The target is the peptide maturation system acyl carrier-related protein from Eubacteriales.

Target sequence: MNIEVINEKLLKIFESRFDMDLSESWEEVQDEHFLGSKMRMAPRDLLYLHSDIEKEFNIKISQEHIISGKFNSLNNIINIISYGLKEKESEVEGKKVS

Starting minibinder sequence: SDEVLEKVVEKFLEAIEKLQNDELVRLFKKLLKKVKKKGGKEKEKVSSWLTIILNAAKEFGFSEESEKEDKREFLETILEFLQ

Co-folded model of the target and the binder:
């Protein structure tokens, strides 16, 4: 899945879940903390976002990324999603060399 | 798994005890009773959600009163998911 498709899916999540249209402001807000003054999300929104991402991309978000504080901006979430998609691909395609 | 949940629970309880709010502590204990009955996938989700809010509070720096309200809403949202 390429980055343009990831961005498209995230735009739809933010529109449908939070009624936020990020299409014109993406580059301005992509590194802003979700709870900061530009995004102005509530802490409980992050739970919905986490749940929606796992469902939409059919991935499990890495606990190491959560523990390290990466679940806090669009760009960091894009990296988390990319990692999760690559990990899922490795599980399906990878074979153990015996 | 249970070890990760236990560590995060200790950190979260420590954080809410600093707020000196008995309602938050009671709400958190109610959450813990419900999550004990859940499977590993739900326990991992709760661990991730608690970690998200702990990191957000640390990074963003809420006022003490705002932090109490945000944590209450967060815990209530988790309780809704666990129903």
């Amino acid at each position: 899945m390429n980055i343009e498709v990831i961005n498209e899916k995230l735009l739809k999540i933010f529109e449908s879940r939070f009624d936020m249209d990020l299409s014109e402001s993406w580059e301005e807000v992509q590194d802003e903390h979700f709870l900061g003054s530009k995004m102005r999300m509530a802490p409980r929104d992050l739970l919905y976002l986490h749940s929606d991402i796992e469902k939409e991309f059919n991935i499990k978000i890495s606990q190491e990324h959560i523990i390290s504080g990466k679940f806090n901006s669009l760009n960091n979430i894009i990296n988390i999603i990319s990692y999760g998609l690559k990990e899922k691909e490795s599980e399906v395609e990878g074979k153990k060399v015996s | 798994s249970d070890e990760v949940l236990e560590k995060v629970v200790e950190k979260f309880l420590e954080a809410i005890e600093k707020l000196q709010n008995d309602e938050l502590v009671r709400l958190f204990k109610k959450l813990l009773k419900k999550v004990k009955k859940k499977g590993g996938k739900e326990k991992e989700k709760v661990s991730s959600w608690l970690t998200i809010i702990l990191n957000a509070a640390k990074e963003f720096g809420f006022s003490e009163e705002s932090e109490k309200e945000d944590k209450r809403e967060f815990l209530e949202t988790i309780l809704e998911f666990l129903q």

All structures and binding outcomes here are computed predictions, not measurements.

## Trial 1: W49F

W49F appears to impair predicted binding to the target. W49, on binder helix 3, rests against target L47 and H50 and hydrogen-bonds to H50. Phenylalanine keeps the packing but lacks the indole NH, and binder I52 also loses contact with H50. The missing hydrogen bond is a likely cause. The starting sequence remains the working design.

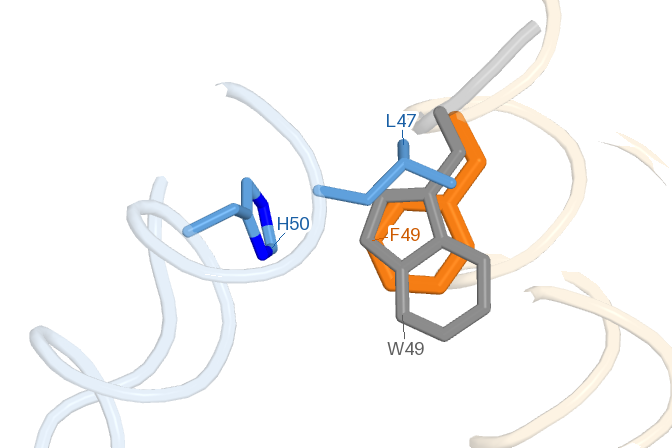
W49F beside target L47 and H50, with the old side chain gray, the new one orange and target residues blue. Throughout, dashed lines are the polar contacts of just the one model drawn; the discussion ignores those that don't recur across predictions.

## Trial 2: E59Y+F60V

If E59Y+F60V is engineered into this binder, the target is predicted to find it a tighter partner. On helix 3, E59 hydrogen-bonds to target H33, whereas Y59 lies across the target loop at H33, L35 and G36. Binder position 60 keeps L35 but gives up G36. Binder A56 and F81 also gain contacts with target P43 and S51, respectively. An aromatic ring may cover the loop better from position 59, though neither edit is tested alone. Both enter the working design.

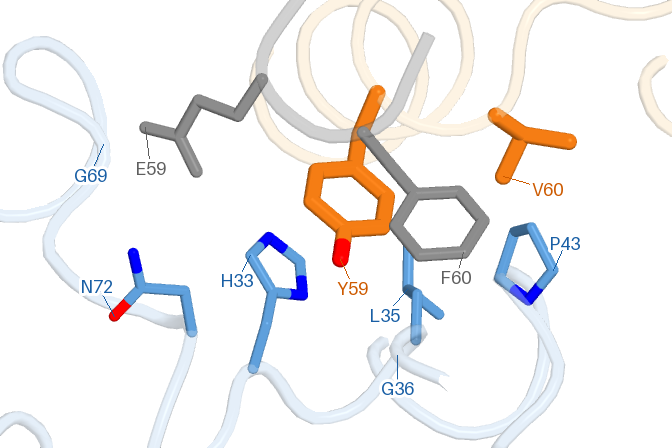
E59Y+F60V with target H33, L35, G36 and P43.

## Trial 3: E44L+V60M

With E44L+V60M in place, predicted binding falls sharply. Leucine at position 44 of helix 3 still touches target Q63 but cannot replace the glutamate's salt bridge to target K60. Binder M60 reaches target P43 as well as L35, while binder D70 loses P43. New hydrogen bonds from binder S47 and S48 to Q63 do not rescue the pair. The lost charge is a plausible cause, and neither edit is kept.

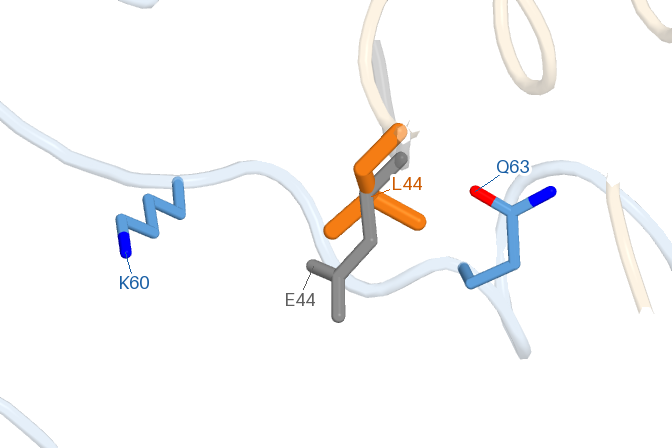
E44L beside target K60 and Q63.

## Trial 4: E44M+Y59F

With E44M+Y59F applied, binding to the target is expected to be greatly reduced. Binder M44 only grazes target Q63, and the salt bridge to target K60 disappears again, although binder S47 and S48 gain hydrogen bonds to Q63. Binder F59 keeps target H33 and G36 but loses L35, and binder A56 leaves target P43. The repeated loss points to the salt bridge without clearing Y59F. Both edits are dropped.

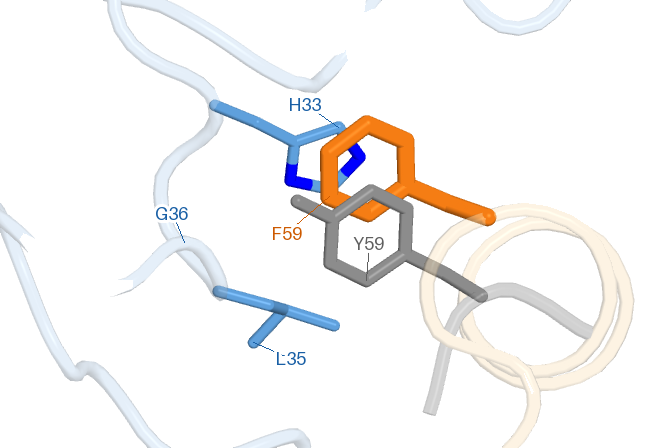
Y59F beside target H33, L35 and G36.

## Trial 5: I52T+I53T

Consider I52T+I53T. Relative to the working design, modelled affinity is greatly lowered. I52, in the middle of helix 3, nestles among target L46, H50, I66 and F71. The smaller, polar threonine reaches only L46, and binder position 53 loses its faint contact with target P43. Underfilling the largely hydrophobic pocket at I52 is the likelier explanation, though the edits are not separated. Neither is kept.

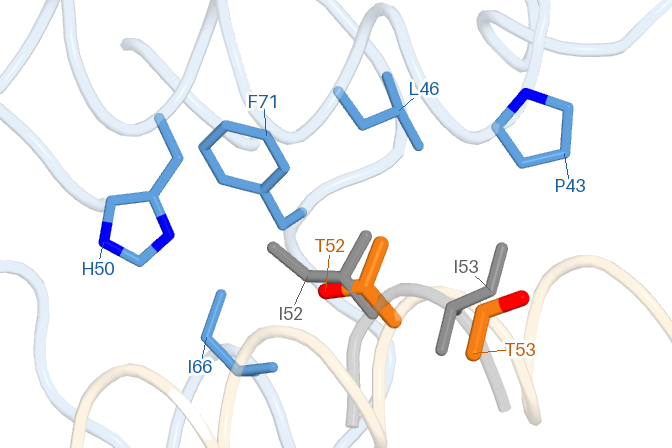
I52T+I53T with target P43, L46, H50, I66 and F71.

## Trial 6: T51W+Y59T

Following T51W+Y59T, this binder is predicted to bind about as tightly as the working design. On helix 3, T51 touches target I66 and I67, but the bulkier tryptophan meets only I67. Binder T59 retains target H33 while losing L35 and G36, and binder S48 gains a hydrogen bond to target Q63. Gains and losses may cancel. The working design is unchanged.

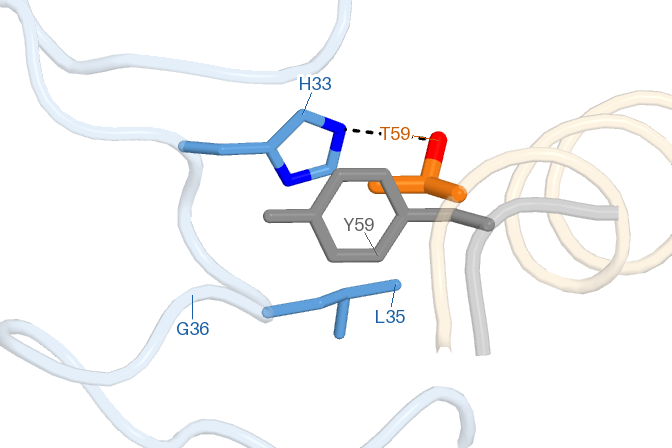
Y59T beside target H33, L35 and G36.

## Trial 7: E44Q+Y59V

E44Q+Y59V appears to weaken binding in the predicted complex. Glutamine resembles binder E44 in shape but is neutral, so the salt bridge to target K60 is lost, and contact with target Q63 becomes marginal. Binder V59 reaches target H33 and L35 but not G36, and binder D70 leaves target P43. This again suggests that charge matters at position 44, although Y59V may contribute. The pair is set aside.

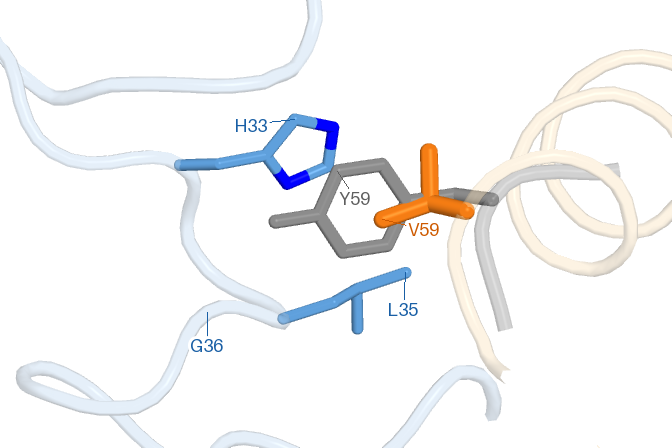
Y59V beside target H33, L35 and G36.

## Trial 8: E73D+F74R

If E73D+F74R is built into helix 4, the target is expected to find this binder a much looser partner. Binder F74 lies against target L47, and binder E73 brushes target R44; neither replacement holds a stable contact. The binder shifts, its D70 losing target P43 and its T77 losing target L47 and Y48. Arginine probably suits this hydrophobic patch beside a positive residue poorly, but its effect is not isolated. Neither edit is kept.

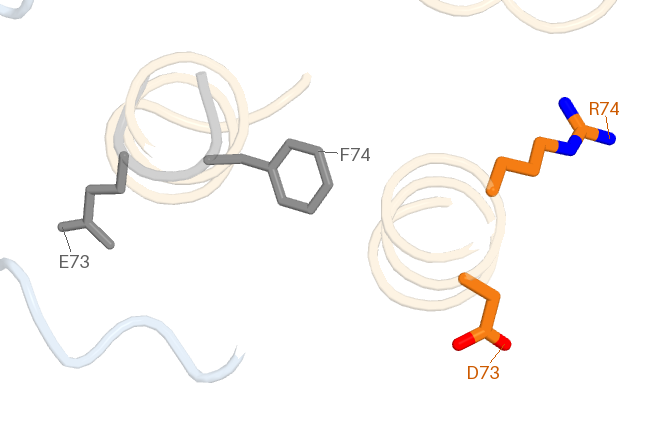
E73D+F74R with the old binder overlaid on the new pose and no target residue near enough to draw.

## Trial 9: W49H+T77F

With W49H+T77F in place, computed binding falls steeply. Binder H49 preserves the packing against target L47 and H50, and even the hydrogen bond to H50. On helix 4, however, F77 meets target R44 instead of L47 and Y48, while binder D70, F74 and F81 lose target P43, L47 and S51, respectively. The larger side chain may unseat that helix, though the smaller ring at 49 could also matter. Both edits are dropped.

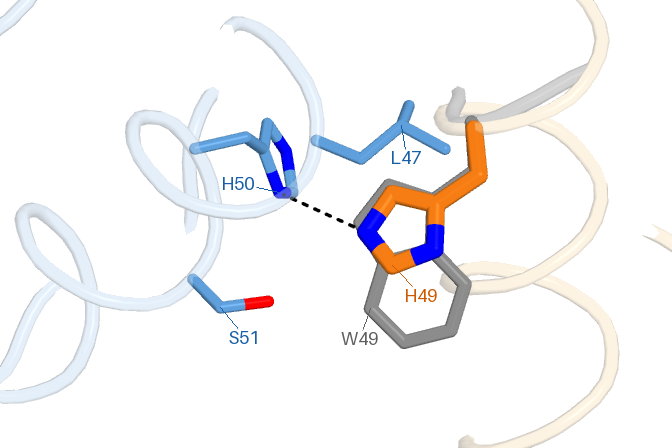
W49H beside target L47, H50 and S51.

## Trial 10: I52A+A56M

With I52A+A56M applied, predicted binding is severely reduced. The variant cannot be placed reliably on the target, so its contacts are unknown. Alanine removes most of the binder side chain that fills the pocket of target L46, H50, I66 and F71, while methionine adds bulk where binder A56 already meets target P43. A cavity, crowding or both could be responsible. The working design stands.

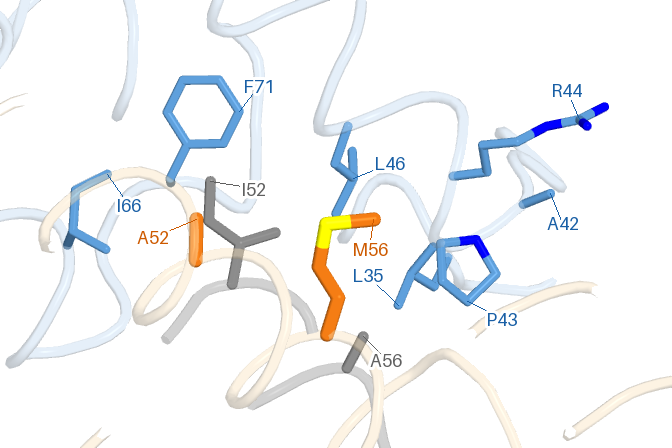
I52A+A56M overlaid on the earlier design's pose, near target P43, L46, I66 and F71.

## Trial 11: W49L+I78Q

Consider W49L+I78Q. Predicted affinity is far lower than that of the working design. Binder L49 still contacts target L47 and H50 but cannot hydrogen-bond through its side chain. On helix 4, position 78 trades a light touch on target L47 for contact with target R44. Binder F74 and T77 also lose L47, and binder D70 loses target P43. Both the missing bond and the poorer cover of L47 may contribute. Neither edit is kept.

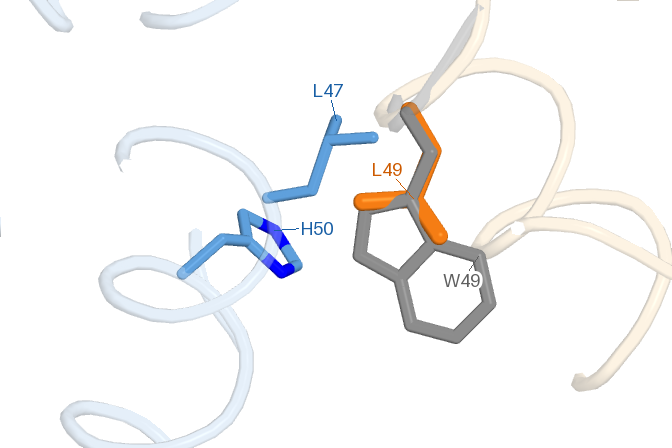
W49L beside target L47 and H50.

## Trial 12: S48K

Following S48K, this binder is expected to bind the target much less tightly. The small serine on helix 3 sits against target I66. Lysine keeps that contact, adds target Q63 and hydrogen-bonds to the backbone of target I61. Yet binder E44 loses its salt bridge to target K60, and binder F81 loses target S51. The added length and positive charge seem to disturb more than they supply, and the edit is dropped.

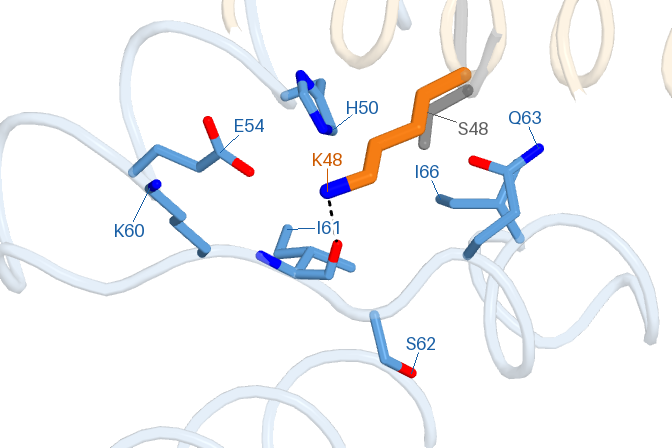
S48K among target K60, I61, Q63 and I66.

## Trial 13: F81V

F81V appears to impair modelled binding. Near the end of helix 4, the F81 ring spans target L47, Y48 and S51, whereas valine scarcely reaches L47. Hydrophobicity alone is apparently not enough here without the reach of a large side chain. F81 stays.

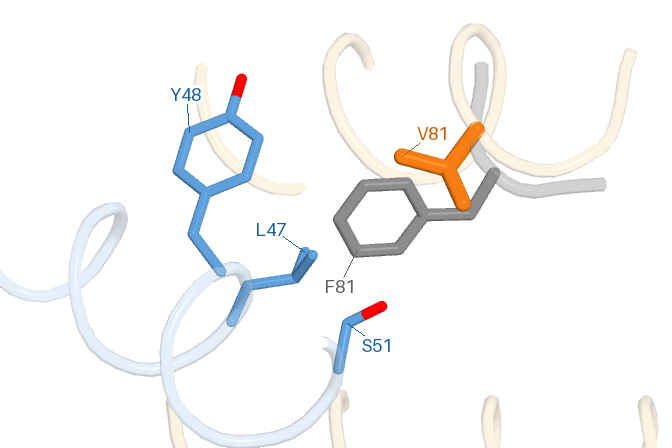
F81V beside target L47, Y48 and S51.

## Trial 14: N55Q+D70T

If N55Q+D70T is engineered into this binder, the target is predicted to find it a tighter partner. On helix 3, N55 hydrogen-bonds to the backbone of target I66, and the longer glutamine also reaches that of I67. On helix 4, T70 keeps the contact with target P43 without placing a charge against its nonpolar ring. Binder I52 loses target H50. Either edit could explain the gain, and both join the working design.

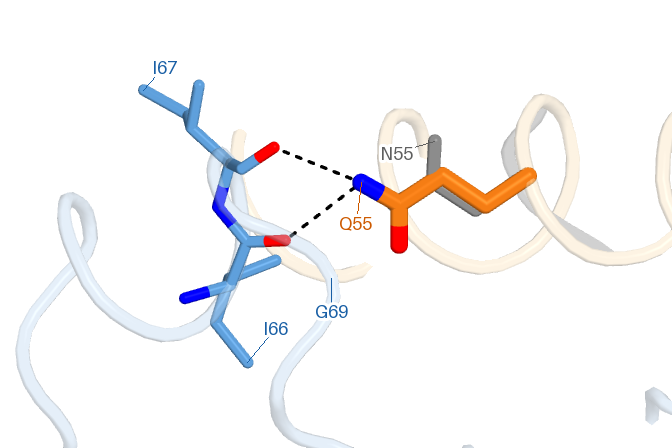
N55Q beside target I66, I67 and G69.

## Trial 15: F74V

With F74V in place, predicted binding rises. In the working design, F74 on helix 4 contacts target P43, R44 and L47. Valine gives up P43, but binder I52, I53 and E73 gain contacts with target H50, L47 and R44, respectively. A compact side chain that stays hydrophobic, unlike the earlier arginine, may let both helices settle more closely. The edit is carried forward.

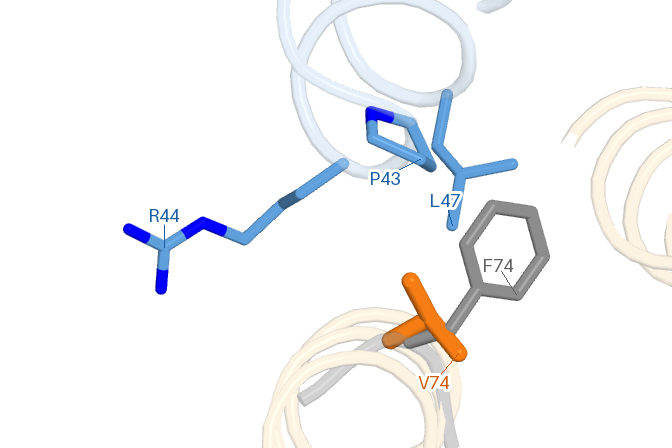
F74V beside target P43, R44 and L47.

## Trial 16: S48Y+F81K

With S48Y+F81K applied, binding is expected to be strongly reduced. Binder Y48 touches target Q63 as well as I66, while binder K81 replaces broad packing across target L47, Y48 and S51 with a hydrogen bond to S51. The working design's salt bridge from K45 to target E54 breaks, and binder E44 and E73 lose target Q63 and R44, respectively. Earlier single edits at 48 and 81 suggest that both changes are costly. Neither is kept.

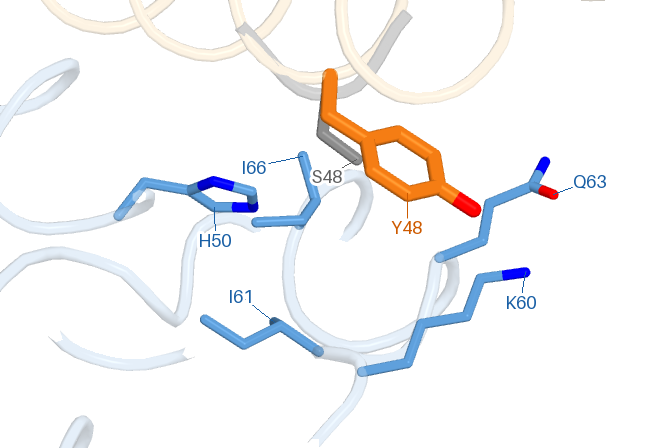
S48Y among target H50, K60, Q63 and I66.

## Trial 17: K45R+Q55N

Consider K45R+Q55N. Relative to the working design, predicted affinity is neither clearly raised nor lowered. On helix 3, arginine preserves the positive charge and the salt bridge to target E54. Binder N55 bonds to the backbone of target I66 but no longer I67. Binder T51 picks up contact with I67, and binder E73 loses target R44. Glutamine may matter little, or the edits may offset each other. The working design is unchanged.

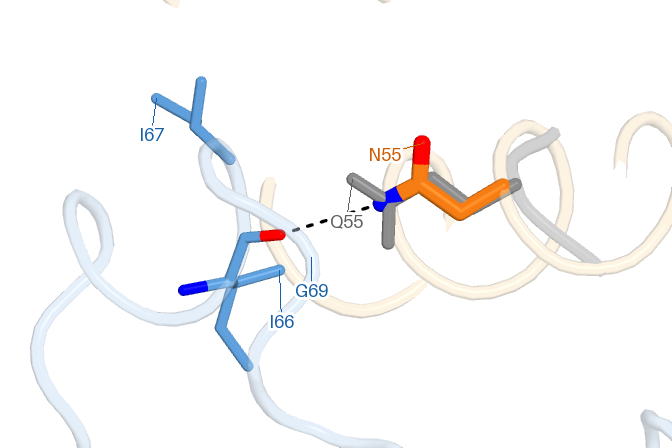
Q55N beside target I66, I67 and G69.

## The final design

The best design comes from trial 15. It carries N55Q+E59Y+F60V+D70T+F74V and is predicted to bind far better than the start, with a confidently modelled interface.

Final sequence: SDEVLEKVVEKFLEAIEKLQNDELVRLFKKLLKKVKKKGGKEKEKVSSWLTIILQAAKYVGFSEESEKETKREVLETILEFLQ

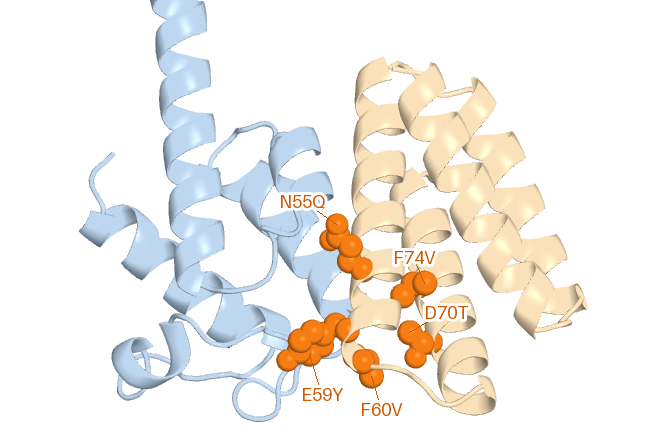
The final complex, with the target pale blue, the binder pale orange and side chains that differ from the start as orange spheres.

## What the target wants

The predictions favor a hydrophobic center: binder I52 in the pocket of target L46, H50, I66 and F71, and binder W49 against target L47 with a hydrogen bond to H50. Along helix 4 they favor compact T70, V74 and T77, then the large F81 ring across target L47, Y48 and S51.

At the edges, the favored design pairs an acid at 44 with target K60 and a base at 45 with target E54. It also offers an amide at 55 to the backbone at target I66, and Y59 with V60 to the loop around target L35. Many of these preferences rest on paired edits and remain tentative.

The predictions argue against bulk at binder position 48 and shrinking 81, and less directly against shrinking 52, neutralizing 44, charging 74 or enlarging 56 and 77. They also disfavor giving up the hydrogen bond at 49, or adding local contacts at the expense of the existing salt bridges.